Biochemist: What surface of the target does this nanobody cover?

Structural biologist: The target is a single-stranded DNA-binding protein from Nitrospira sp. The nanobody lies across several strands and their neighbouring loops, where aromatic and charged side chains mingle. The structures are models, so every binding effect is a prediction, not a measurement.

Biochemist: Here are the sequences, each numbered sequentially, with no antibody numbering scheme.

Target: MTKSNNFNHCLFEGFVTHLPEYYPEKGKLLCFSIAVNADHVSDKVDNPMYLDVKVSGISEAQAKALVQGHEVRVIGHLQSKTWKRGDEKSQRYIHLYVPDPMMLTLLAKPKRVTTEPLVDTPSAPELVSA

Starting nanobody, our first baseline: QVQLVESGGGSVQAGGSLRLSCAASGNTSSLFAMGWFRQAPGKEREGVAALSTSGTNTYYADSVKGRFTVSLDNAKNTVYLQMNSLKPEDTALYYCAATDFFPVLGYGNENYYNYWGQGTQVTVSA

This is the structural model for those sequences.
Amino acid sequence: MTKSNNFNHCLFEGFVTHLPEYYPEKGKLLCFSIAVNADHVSDKVDNPMYLDVKVSGISEAQAKALVQGHEVRVIGHLQSKTWKRGDEKSQRYIHLYVPDPMMLTLLAKPKRVTTEPLVDTPSAPELVSA
Amino acid sequence: QVQLVESGGGSVQAGGSLRLSCAASGNTSSLFAMGWFRQAPGKEREGVAALSTSGTNTYYADSVKGRFTVSLDNAKNTVYLQMNSLKPEDTALYYCAATDFFPVLGYGNENYYNYWGQGTQVTVSA
């Protein structure tokens, strides 16, 4: 018997939460996180779902167009990764993998268009943006 | 698998400087971040400084900002920690750490790092 492949196809919209990272040597990989409003899951409007996204095969020019705060639509499939710290806790993380860059759509740009960097972005590690 | 080897620890007077190095070997192309953690006697391990392997994002604990600089030489797969203006409270065992998971929300959070070195001692005397 051949093993079955199950359907795994997801569409999300959300806002990029921190500086996107581009890895040309990892198969032209663009990595970022989005905040997805969770109104359909919770009565609390200030409780967004955070989702990590990896887009492979994207050109440097297209990757540079994605900025912190950008609204995006992404279509791909969920992948999980399990790993253990040396104290034997297993941890599982889920991300959206987007193997076709045409499935990343840039929607609304961030409304703050200034010469100053965005210094109060949530939760991302501090980078030279300070 | 990735192996990490720290070096450069030692003793120094307050106000002095040290540079730590951590050489990574093995499947290093899988790494998304590398960084430094420290543990003083009787205290919990804390994040000190880290950076993405792309070089785009860095993390510094508030207690070390302006004094410590983390950098990465991708050609040598080696992360460095330049520690200037050292204080006695910087005395700790310093660990190099790396992850092949993209730690978007946790560069300073040890729970996102799955590769660790053995540690190198830094002692700062008054």
């Amino acid at each position: 018997m051949t093993k079955s492949n199950n359907f795994n196809h997801c569409l999300f919209e959300g806002f990029v939460t921190h500086l996107p990272e581009y890895y040309p040597e990892k198969g032209k990989l663009l990595c970022f996180s989005i905040a997805v409003n969770a109104d359909h899951v919770s009565d609390k409007v200030d409780n967004p779902m955070y989702l990590d996204v990896k887009v492979s095969g994207i050109s440097e020019a297209q990757a540079k167009a994605l900025v912190q705060g950008h609204e995006v639509r992404v279509i791909g499939h969920l992948q999980s990764k399990t790993w253990k710290r040396g104290d034997e806790k297993s941890q599982r993380y889920i991300h959206l993998y987007v193997p076709d860059p045409m499935m990343l759509t840039l929607l609304a740009k961030p409304k703050r268009v200034t010469t100053e960097p965005l210094v109060d972005t949530p939760s991302a590690p501090e980078l030279v943006s300070a | 698998q990735v192996q990490l080897v720290e070096s450069g620890g030692g003793s120094v007077q307050a106000g002095g400087s040290l540079r730590l190095s951590c050489a990574a070997s093995g499947n290093t192309s899988s790494l998304f971040a590398m960084g430094w953690f420290r543990q003083a006697p009787g205290k919990e391990r804390e994040g000190v400084a880290a950076l993405s392997t792309s070089g785009t994002n860095t993390y510094y604990a508030d207690s070390v900002k302006g004094r410590f600089t983390v950098s990465l030489d991708n050609a040598k797969n080696t992360v460095y920690l330049q520690m200037n203006s050292l204080k006695p409270e910087d005395t700790a065992l310093y660990y190099c750490a790396a992850t092949d998971f993209f730690p978007v929300l946790g560069y300073g959070n040890e729970n996102y790092y799955n590769y660790w070195g053995q540690g190198t001692q830094v002692t700062v005397s008054a």

Every mutation is in the binder. Do p.Leu31Ile, p.Thr58Asp and p.Tyr113Glu together cost us any predicted binding?

Structural biologist: No cost; predicted binding holds, and the baseline stays. In CDR1, Leu31's backbone hydrogen bond to target Lys26 dwindles to a graze with Ile31. Position 58 in CDR2 makes no steady contact either way, and 113 in CDR3 only brushes target Trp83. The pose shifts, but these largely peripheral changes seem tolerated.

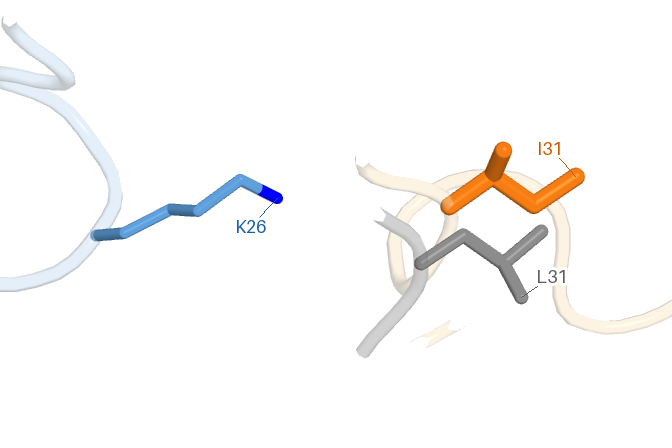
p.Leu31Ile beside target Lys26, with the old side chain gray, the new one orange and target residues blue. Each close-up shows one of several predicted models, with close polar atoms joined by dashes; some don't hold up in repeat predictions, and the text doesn't count them.

Biochemist: True or false: p.Asn57Ile with p.Asp100Tyr would boost predicted affinity.

Structural biologist: False; predicted affinity goes down. Binder Asn57, in CDR2, hydrogen-bonds to target Glu21 and the Leu19 backbone, while Asp100, in CDR3, forms a salt bridge with target Lys81. Neither replacement can reproduce those interactions, but the variant has no reliable pose, and I cannot separate the two effects.

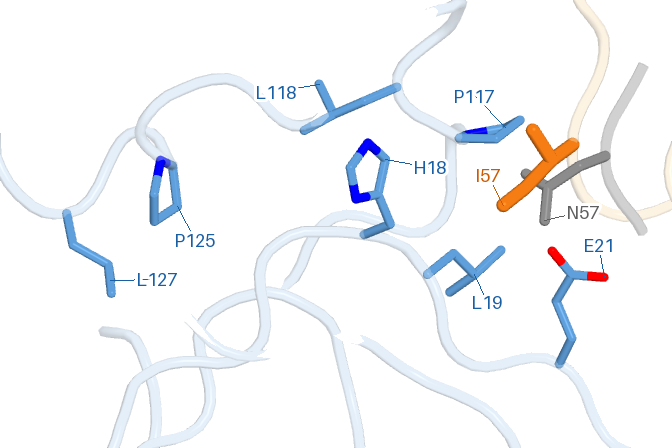
p.Asn57Ile, with target His18, Leu19 and Glu21.

Biochemist: Determine whether modelled binding rises after p.Asn57Phe alone.

Structural biologist: No, it stays flat in the model. Phe57 gives up the hydrogen bonds and just skims target Glu21 and Thr121, while binder Asn111 gains contact with target Leu127. Losing Asn57's bonds is therefore unlikely to explain the previous drop by itself.

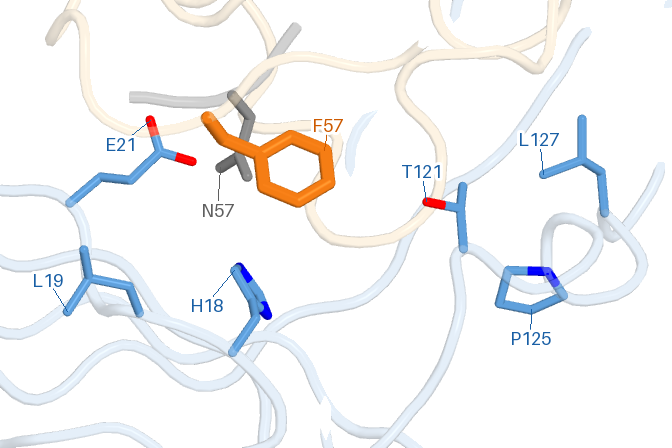
p.Asn57Phe, with target Leu19, Glu21 and Thr121.

Biochemist: Would ordering p.Ser30Arg, p.Leu31Gln and p.Asp100Lys together give me a better predicted binder?

Structural biologist: No, a far worse one is predicted, with no trustworthy pose. In the baseline, binder Ser30 and Leu31 sit by target Lys26, and Asp100 pairs with target Lys81. Putting positive charges beside both lysines plausibly causes repulsion, though no mutation is isolated.

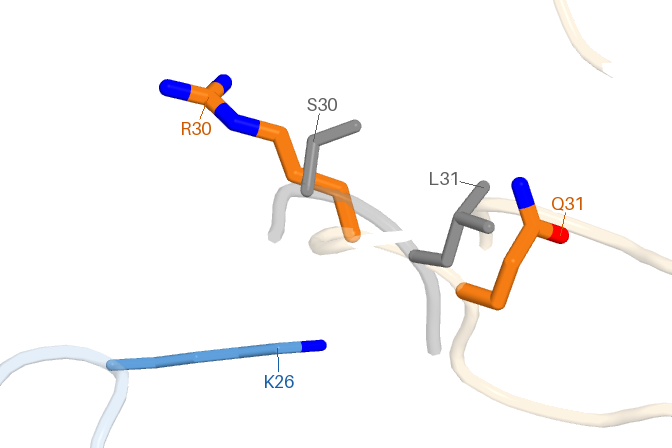
p.Leu31Gln and p.Ser30Arg beside target Lys26.

Biochemist: Predict the consequence of p.Ser52Gly for target engagement.

Structural biologist: Probably no change in engagement. This CDR2 serine hydrogen-bonds to target Glu21, which glycine hardly reaches. Binder Thr56 and Tyr112 also lose some packing, while Phe101 gains contact with target Trp83. Glu21 has several other hydrogen-bond partners, which may make this one dispensable.

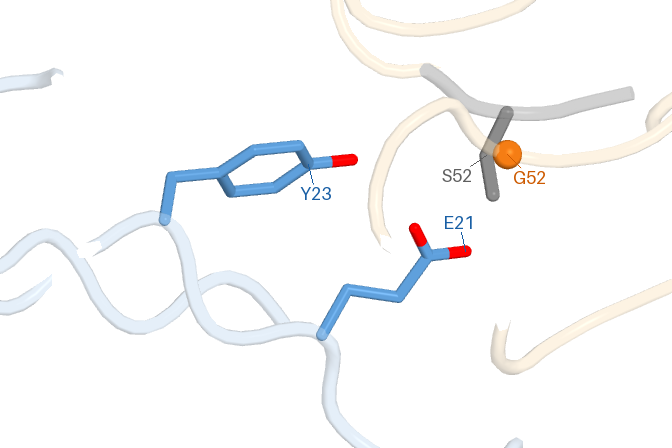
p.Ser52Gly, with target Glu21 and Tyr23.

Biochemist: Does p.Ser54Phe cost us anything in modelled binding?

Structural biologist: Yes, the prediction is weaker binding. Ser54, also in CDR2, hydrogen-bonds to target Glu21 and rests against Tyr23. A bulky, wholly nonpolar ring may suit that spot poorly, although without a dependable pose this remains an inference.

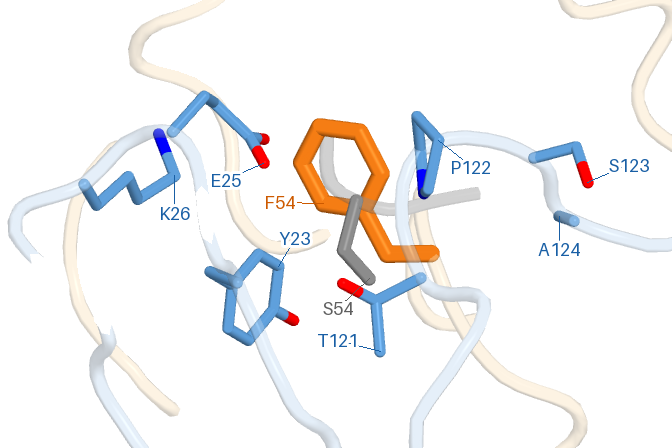
p.Ser54Phe, with target Tyr23, Glu25 and Lys26.

Biochemist: True or false: p.Gly106Tyr would raise the computed affinity.

Structural biologist: True, computed affinity goes up, and this becomes the baseline. Gly106 in CDR3 has no steady contact; tyrosine lightly touches target Tyr50, while binder Asp100 loses its backbone hydrogen bond to target Lys81. Those contacts don't explain the gain. Replacing a flexible glycine might steady the loop.

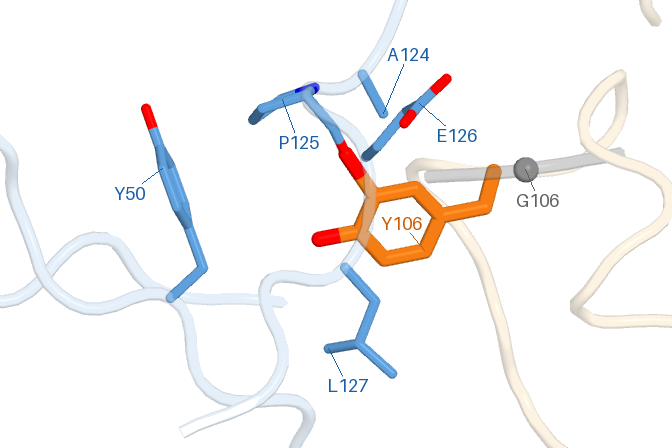
p.Gly106Tyr, with target Tyr50, Pro125 and Leu127.

Biochemist: Determine whether predicted binding rises after p.Phe32Asp with p.Tyr106Gly.

Structural biologist: No, it is predicted to fall steeply, and no convincing pose emerges. Phe32 in CDR1 nestles against target Tyr23, Lys26, Leu29, Cys31 and Lys54; aspartate would put a small charged group on a largely hydrophobic patch. Restoring Gly106 also undoes the previous gain, but the size of the fall suggests that losing the ring at 32 contributes.

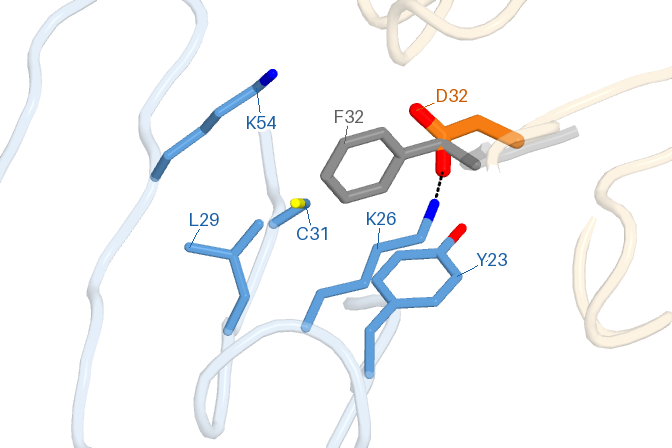
p.Phe32Asp, with target Tyr23, Lys26, Leu29 and Cys31.

Biochemist: Should I expect a better binder if I order p.Phe102Trp, p.Leu105Arg and p.Asn114Gln together?

Structural biologist: Yes, a better binder is expected, and all three CDR3 mutations join the baseline. The pose shifts. Trp102 keeps phenylalanine's contacts with target Cys31, Phe32 and Asp52, trades Glu21 for Val53 and Lys54, and adds a backbone hydrogen bond to Tyr93. Leu105 lies against target His18, Ser33 and Tyr50, whereas Arg105 forms a salt bridge with Asp52 and hydrogen-bonds to Ser123. Gln114 adds a hydrogen bond to the existing contact with target Trp83. Binder Phe32 and Asn57 each lose a hydrogen bond. The larger ring and complementary charge both make sense, but the credit belongs to the set.

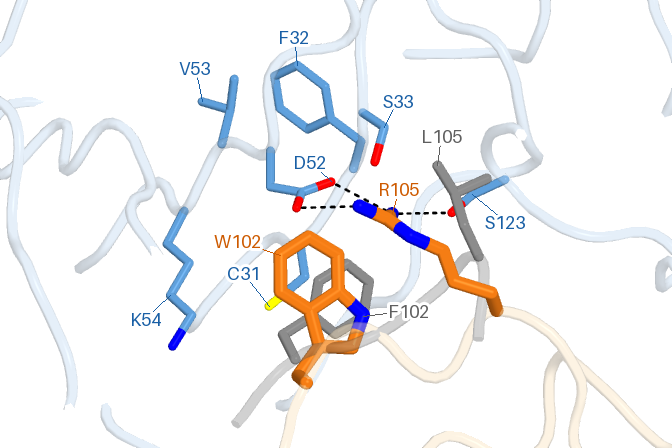
p.Phe102Trp and p.Leu105Arg, with target Cys31, Phe32, Asp52 and Ser123.

Biochemist: What do you predict for engagement with p.Asp100Met and p.Tyr112Phe?

Structural biologist: Probably stronger engagement, so both are carried forward. In this baseline Asp100 only grazes target Lys81 and Trp83, and Met100 makes no steady contact. Tyr112, in CDR3, skims target Trp83, Arg85 and Glu126; Phe112 settles against Gln91 and Tyr93. As the pose shifts, binder Asn57 gains hydrogen bonds to target Leu19 and Glu21, while Tyr107 loses one to Glu21. Shedding an unpaired charge and seating the ring could each help.

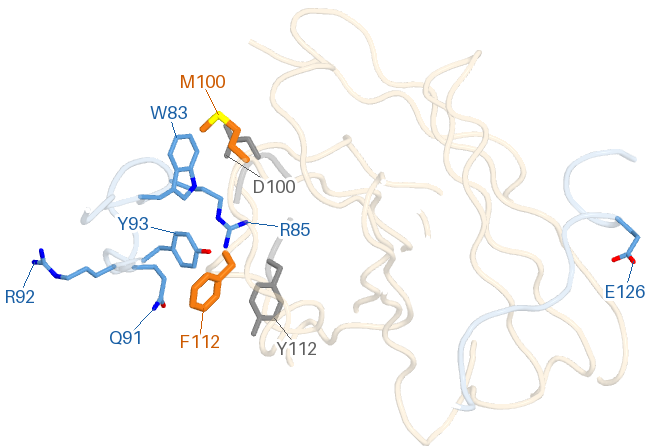
p.Tyr112Phe and p.Asp100Met, with target Trp83, Gln91 and Tyr93.

Biochemist: Is there a predicted binding cost to p.Ser54Thr?

Structural biologist: No; binding is predicted to hold, and the baseline stands. Threonine retains the hydroxyl, the hydrogen bond to target Glu21 and the packing against Tyr23. Binder Trp102 gains a hydrogen bond to target Tyr23 but loses contact with Asp52, apparently an even exchange.

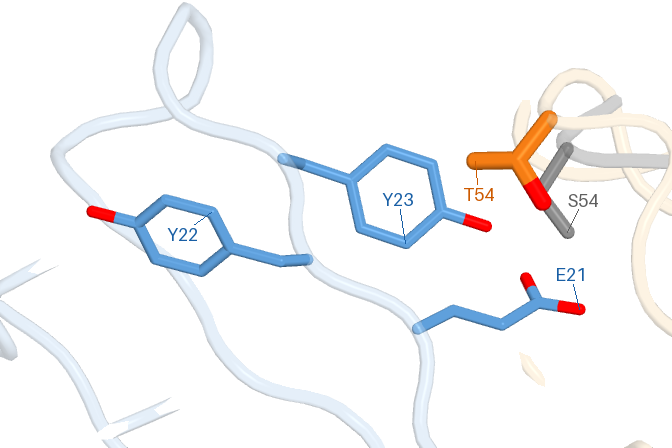
p.Ser54Thr, with target Glu21, Tyr22 and Tyr23.

Biochemist: True or false: p.Trp102His would improve modelled affinity.

Structural biologist: False; modelled affinity drops sharply. In the current baseline, Trp102 hydrogen-bonds to target Glu21 and, through its backbone, Tyr93, and packs against Glu21, Tyr23, Cys31, Phe32 and Asp52. Histidine keeps both bonds but no longer reaches target Phe32 or Asp52, and the pose shifts. This single mutation suggests that the site needs a broad hydrophobic ring, and that hydrogen bonds cannot substitute for one.

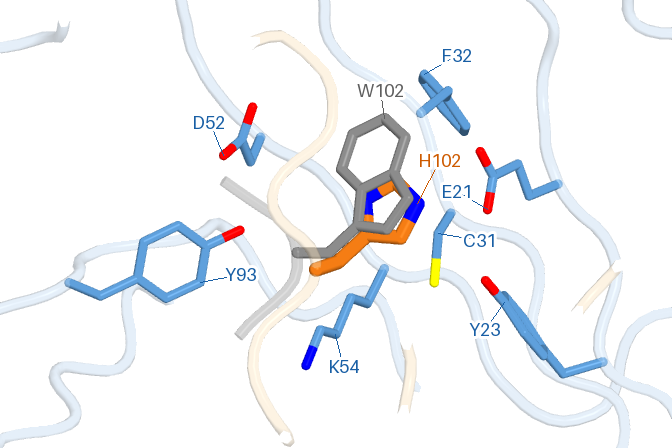
p.Trp102His, with target Glu21, Tyr23, Cys31, Phe32 and Asp52.

Biochemist: Determine whether computed binding rises when p.Ser54Thr is paired with p.Asn109Arg.

Structural biologist: No, computed binding stays flat. Thr54 again preserves serine's hydrogen bond to target Glu21, despite a shift in pose. Position 109 in CDR3 has no steady contact as asparagine or arginine, so the added charge seems to find no partner.

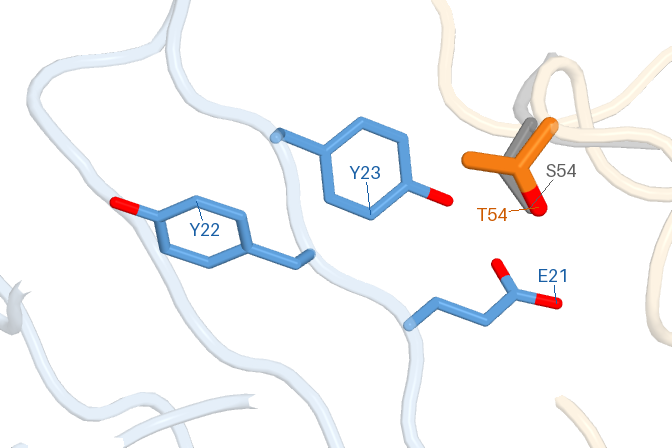
p.Ser54Thr from the paired variant, with target Glu21, Tyr22 and Tyr23.

Biochemist: Would ordering p.Asn111Gly get me a better binder, going by the predictions?

Structural biologist: No, they indicate an equivalent binder. Asn111 in CDR3 leans on target Gln91, whereas glycine merely brushes Gln91 and Trp83. That small polar contact appears to contribute little.

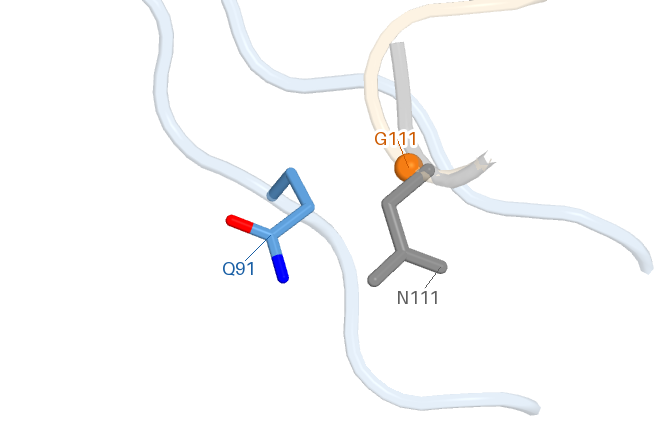
p.Asn111Gly beside target Gln91.

Biochemist: Predict how p.Ser54His, p.Tyr107Asn and p.Glu110Tyr together affect engagement.

Structural biologist: Probably no change. His54 loses serine's hydrogen bond but packs along target Glu21, Tyr22 and Tyr23, so a polar ring can fit here, at least in this combination. In CDR3, Asn107 gives up a faint contact with Glu21, and Tyr110 replaces glutamate's salt bridge to target Arg85 with hydrogen bonds and packing. The pose shifts and binder Trp102 loses its bond to target Tyr93. Gains and losses may cancel; the baseline stays.

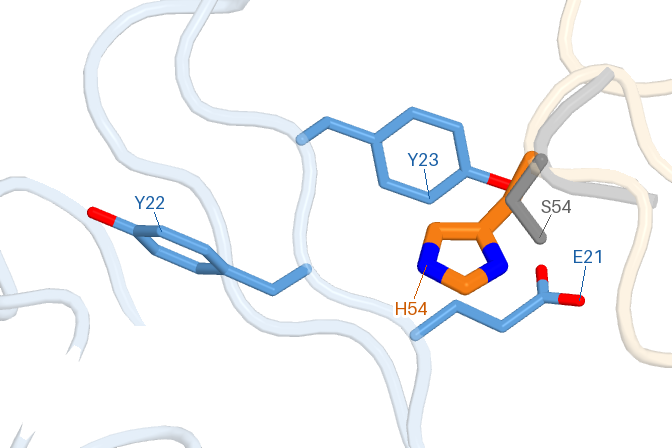
p.Ser54His, with target Glu21, Tyr22 and Tyr23.

Biochemist: Does p.Pro103Gly cost us any predicted binding?

Structural biologist: No, it gains predicted binding and becomes the baseline. Both proline and glycine at this CDR3 position only skirt target Asp52 and Tyr93. However, the pose shifts and the neighbouring binder Trp102 adds contact with target Ser33. I infer that releasing proline's backbone constraint lets the tryptophan seat better.

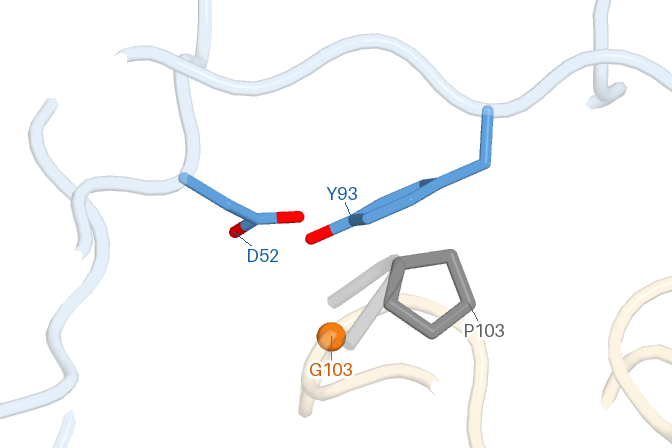
p.Pro103Gly, with target Asp52 and Tyr93.

Biochemist: True or false: on this baseline, p.Asn111Gly would boost predicted affinity.

Structural biologist: False; predicted affinity stays level. Packing against target Gln91 gives way to a backbone hydrogen bond with Trp83, and binder Asn109 picks up target Leu127. Again the asparagine looks optional, though the baseline retains it.

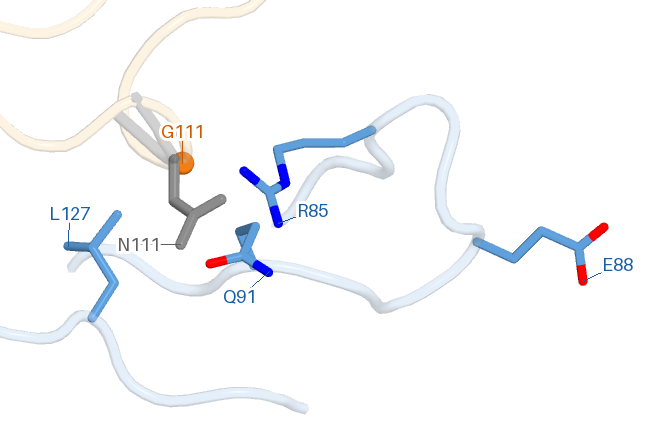
p.Asn111Gly, with target Arg85, Glu88, Gln91 and Leu127.

Biochemist: Determine whether modelled binding rises after p.Ser29Thr, p.Ser54Gly and p.Arg105Tyr together.

Structural biologist: No, modelled binding is about unchanged. Thr29 in CDR1 keeps the backbone hydrogen bond to target Lys26. Gly54 bonds through its backbone to target Tyr23, while binder Gly55 and Thr56 take over bonding to Glu21. Tyr105 loses arginine's salt bridge to target Asp52 and hydrogen bond to Ser33, but keeps His18 and Tyr50, packs against Pro122 and Ala124, and hydrogen-bonds to Thr17. These new contacts may offset the losses.

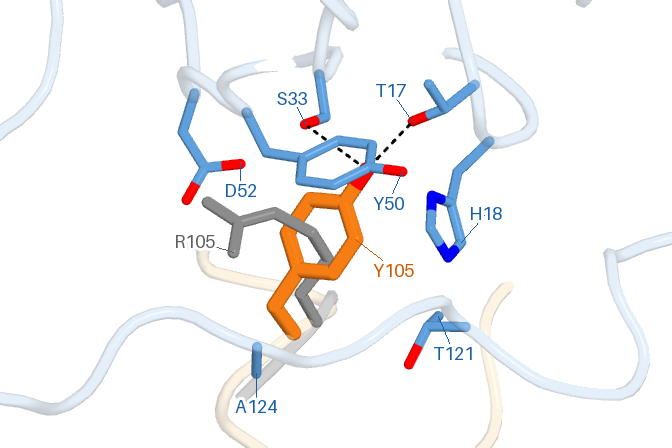
p.Arg105Tyr, with target Thr17, His18, Tyr50 and Asp52.

Biochemist: Which design comes out best overall?

Structural biologist: The baseline from trial 16, carrying p.Asp100Met, p.Phe102Trp, p.Pro103Gly, p.Leu105Arg, p.Gly106Tyr, p.Tyr112Phe and p.Asn114Gln, all in CDR3. It is predicted to bind far better than the start, with a confidently modelled interface.

Its sequence is: QVQLVESGGGSVQAGGSLRLSCAASGNTSSLFAMGWFRQAPGKEREGVAALSTSGTNTYYADSVKGRFTVSLDNAKNTVYLQMNSLKPEDTALYYCAATMFWGVRYYGNENFYQYWGQGTQVTVSA

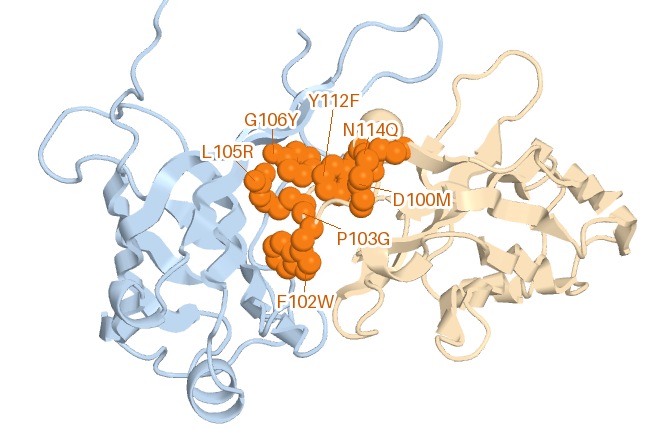
The final complex, with the target pale blue, the binder pale orange and side chains that differ from the start as orange spheres.

Biochemist: So what does this target want from a binder?

Structural biologist: The predictions favor large aromatic side chains against its strands. The clearest case is binder Trp102, spanning target Tyr23, Cys31, Phe32 and Asp52, with a flexible glycine next door. Binder Phe32 covers target Tyr23 and Leu29, while Phe101, Tyr106 and Phe112 gather around target Tyr93 in the final model.

The polar contacts look more negotiable. Binder Ser52, Ser54 and Asn57 hydrogen-bond to target Glu21, yet each can be replaced in some variant. Arg105 pairs with target Asp52 and Glu110 with target Arg85, though tyrosine is tolerated at either position alongside other mutations. Position 100 can do without its charge.

The predictions argue against histidine at binder position 102, phenylalanine at 54, and a return to proline at 103 or glycine at 106. On the less certain evidence of combined mutations, they also disfavor aspartate at 32, Ile57 paired with Tyr100, and positive charges facing target Lys26 and Lys81.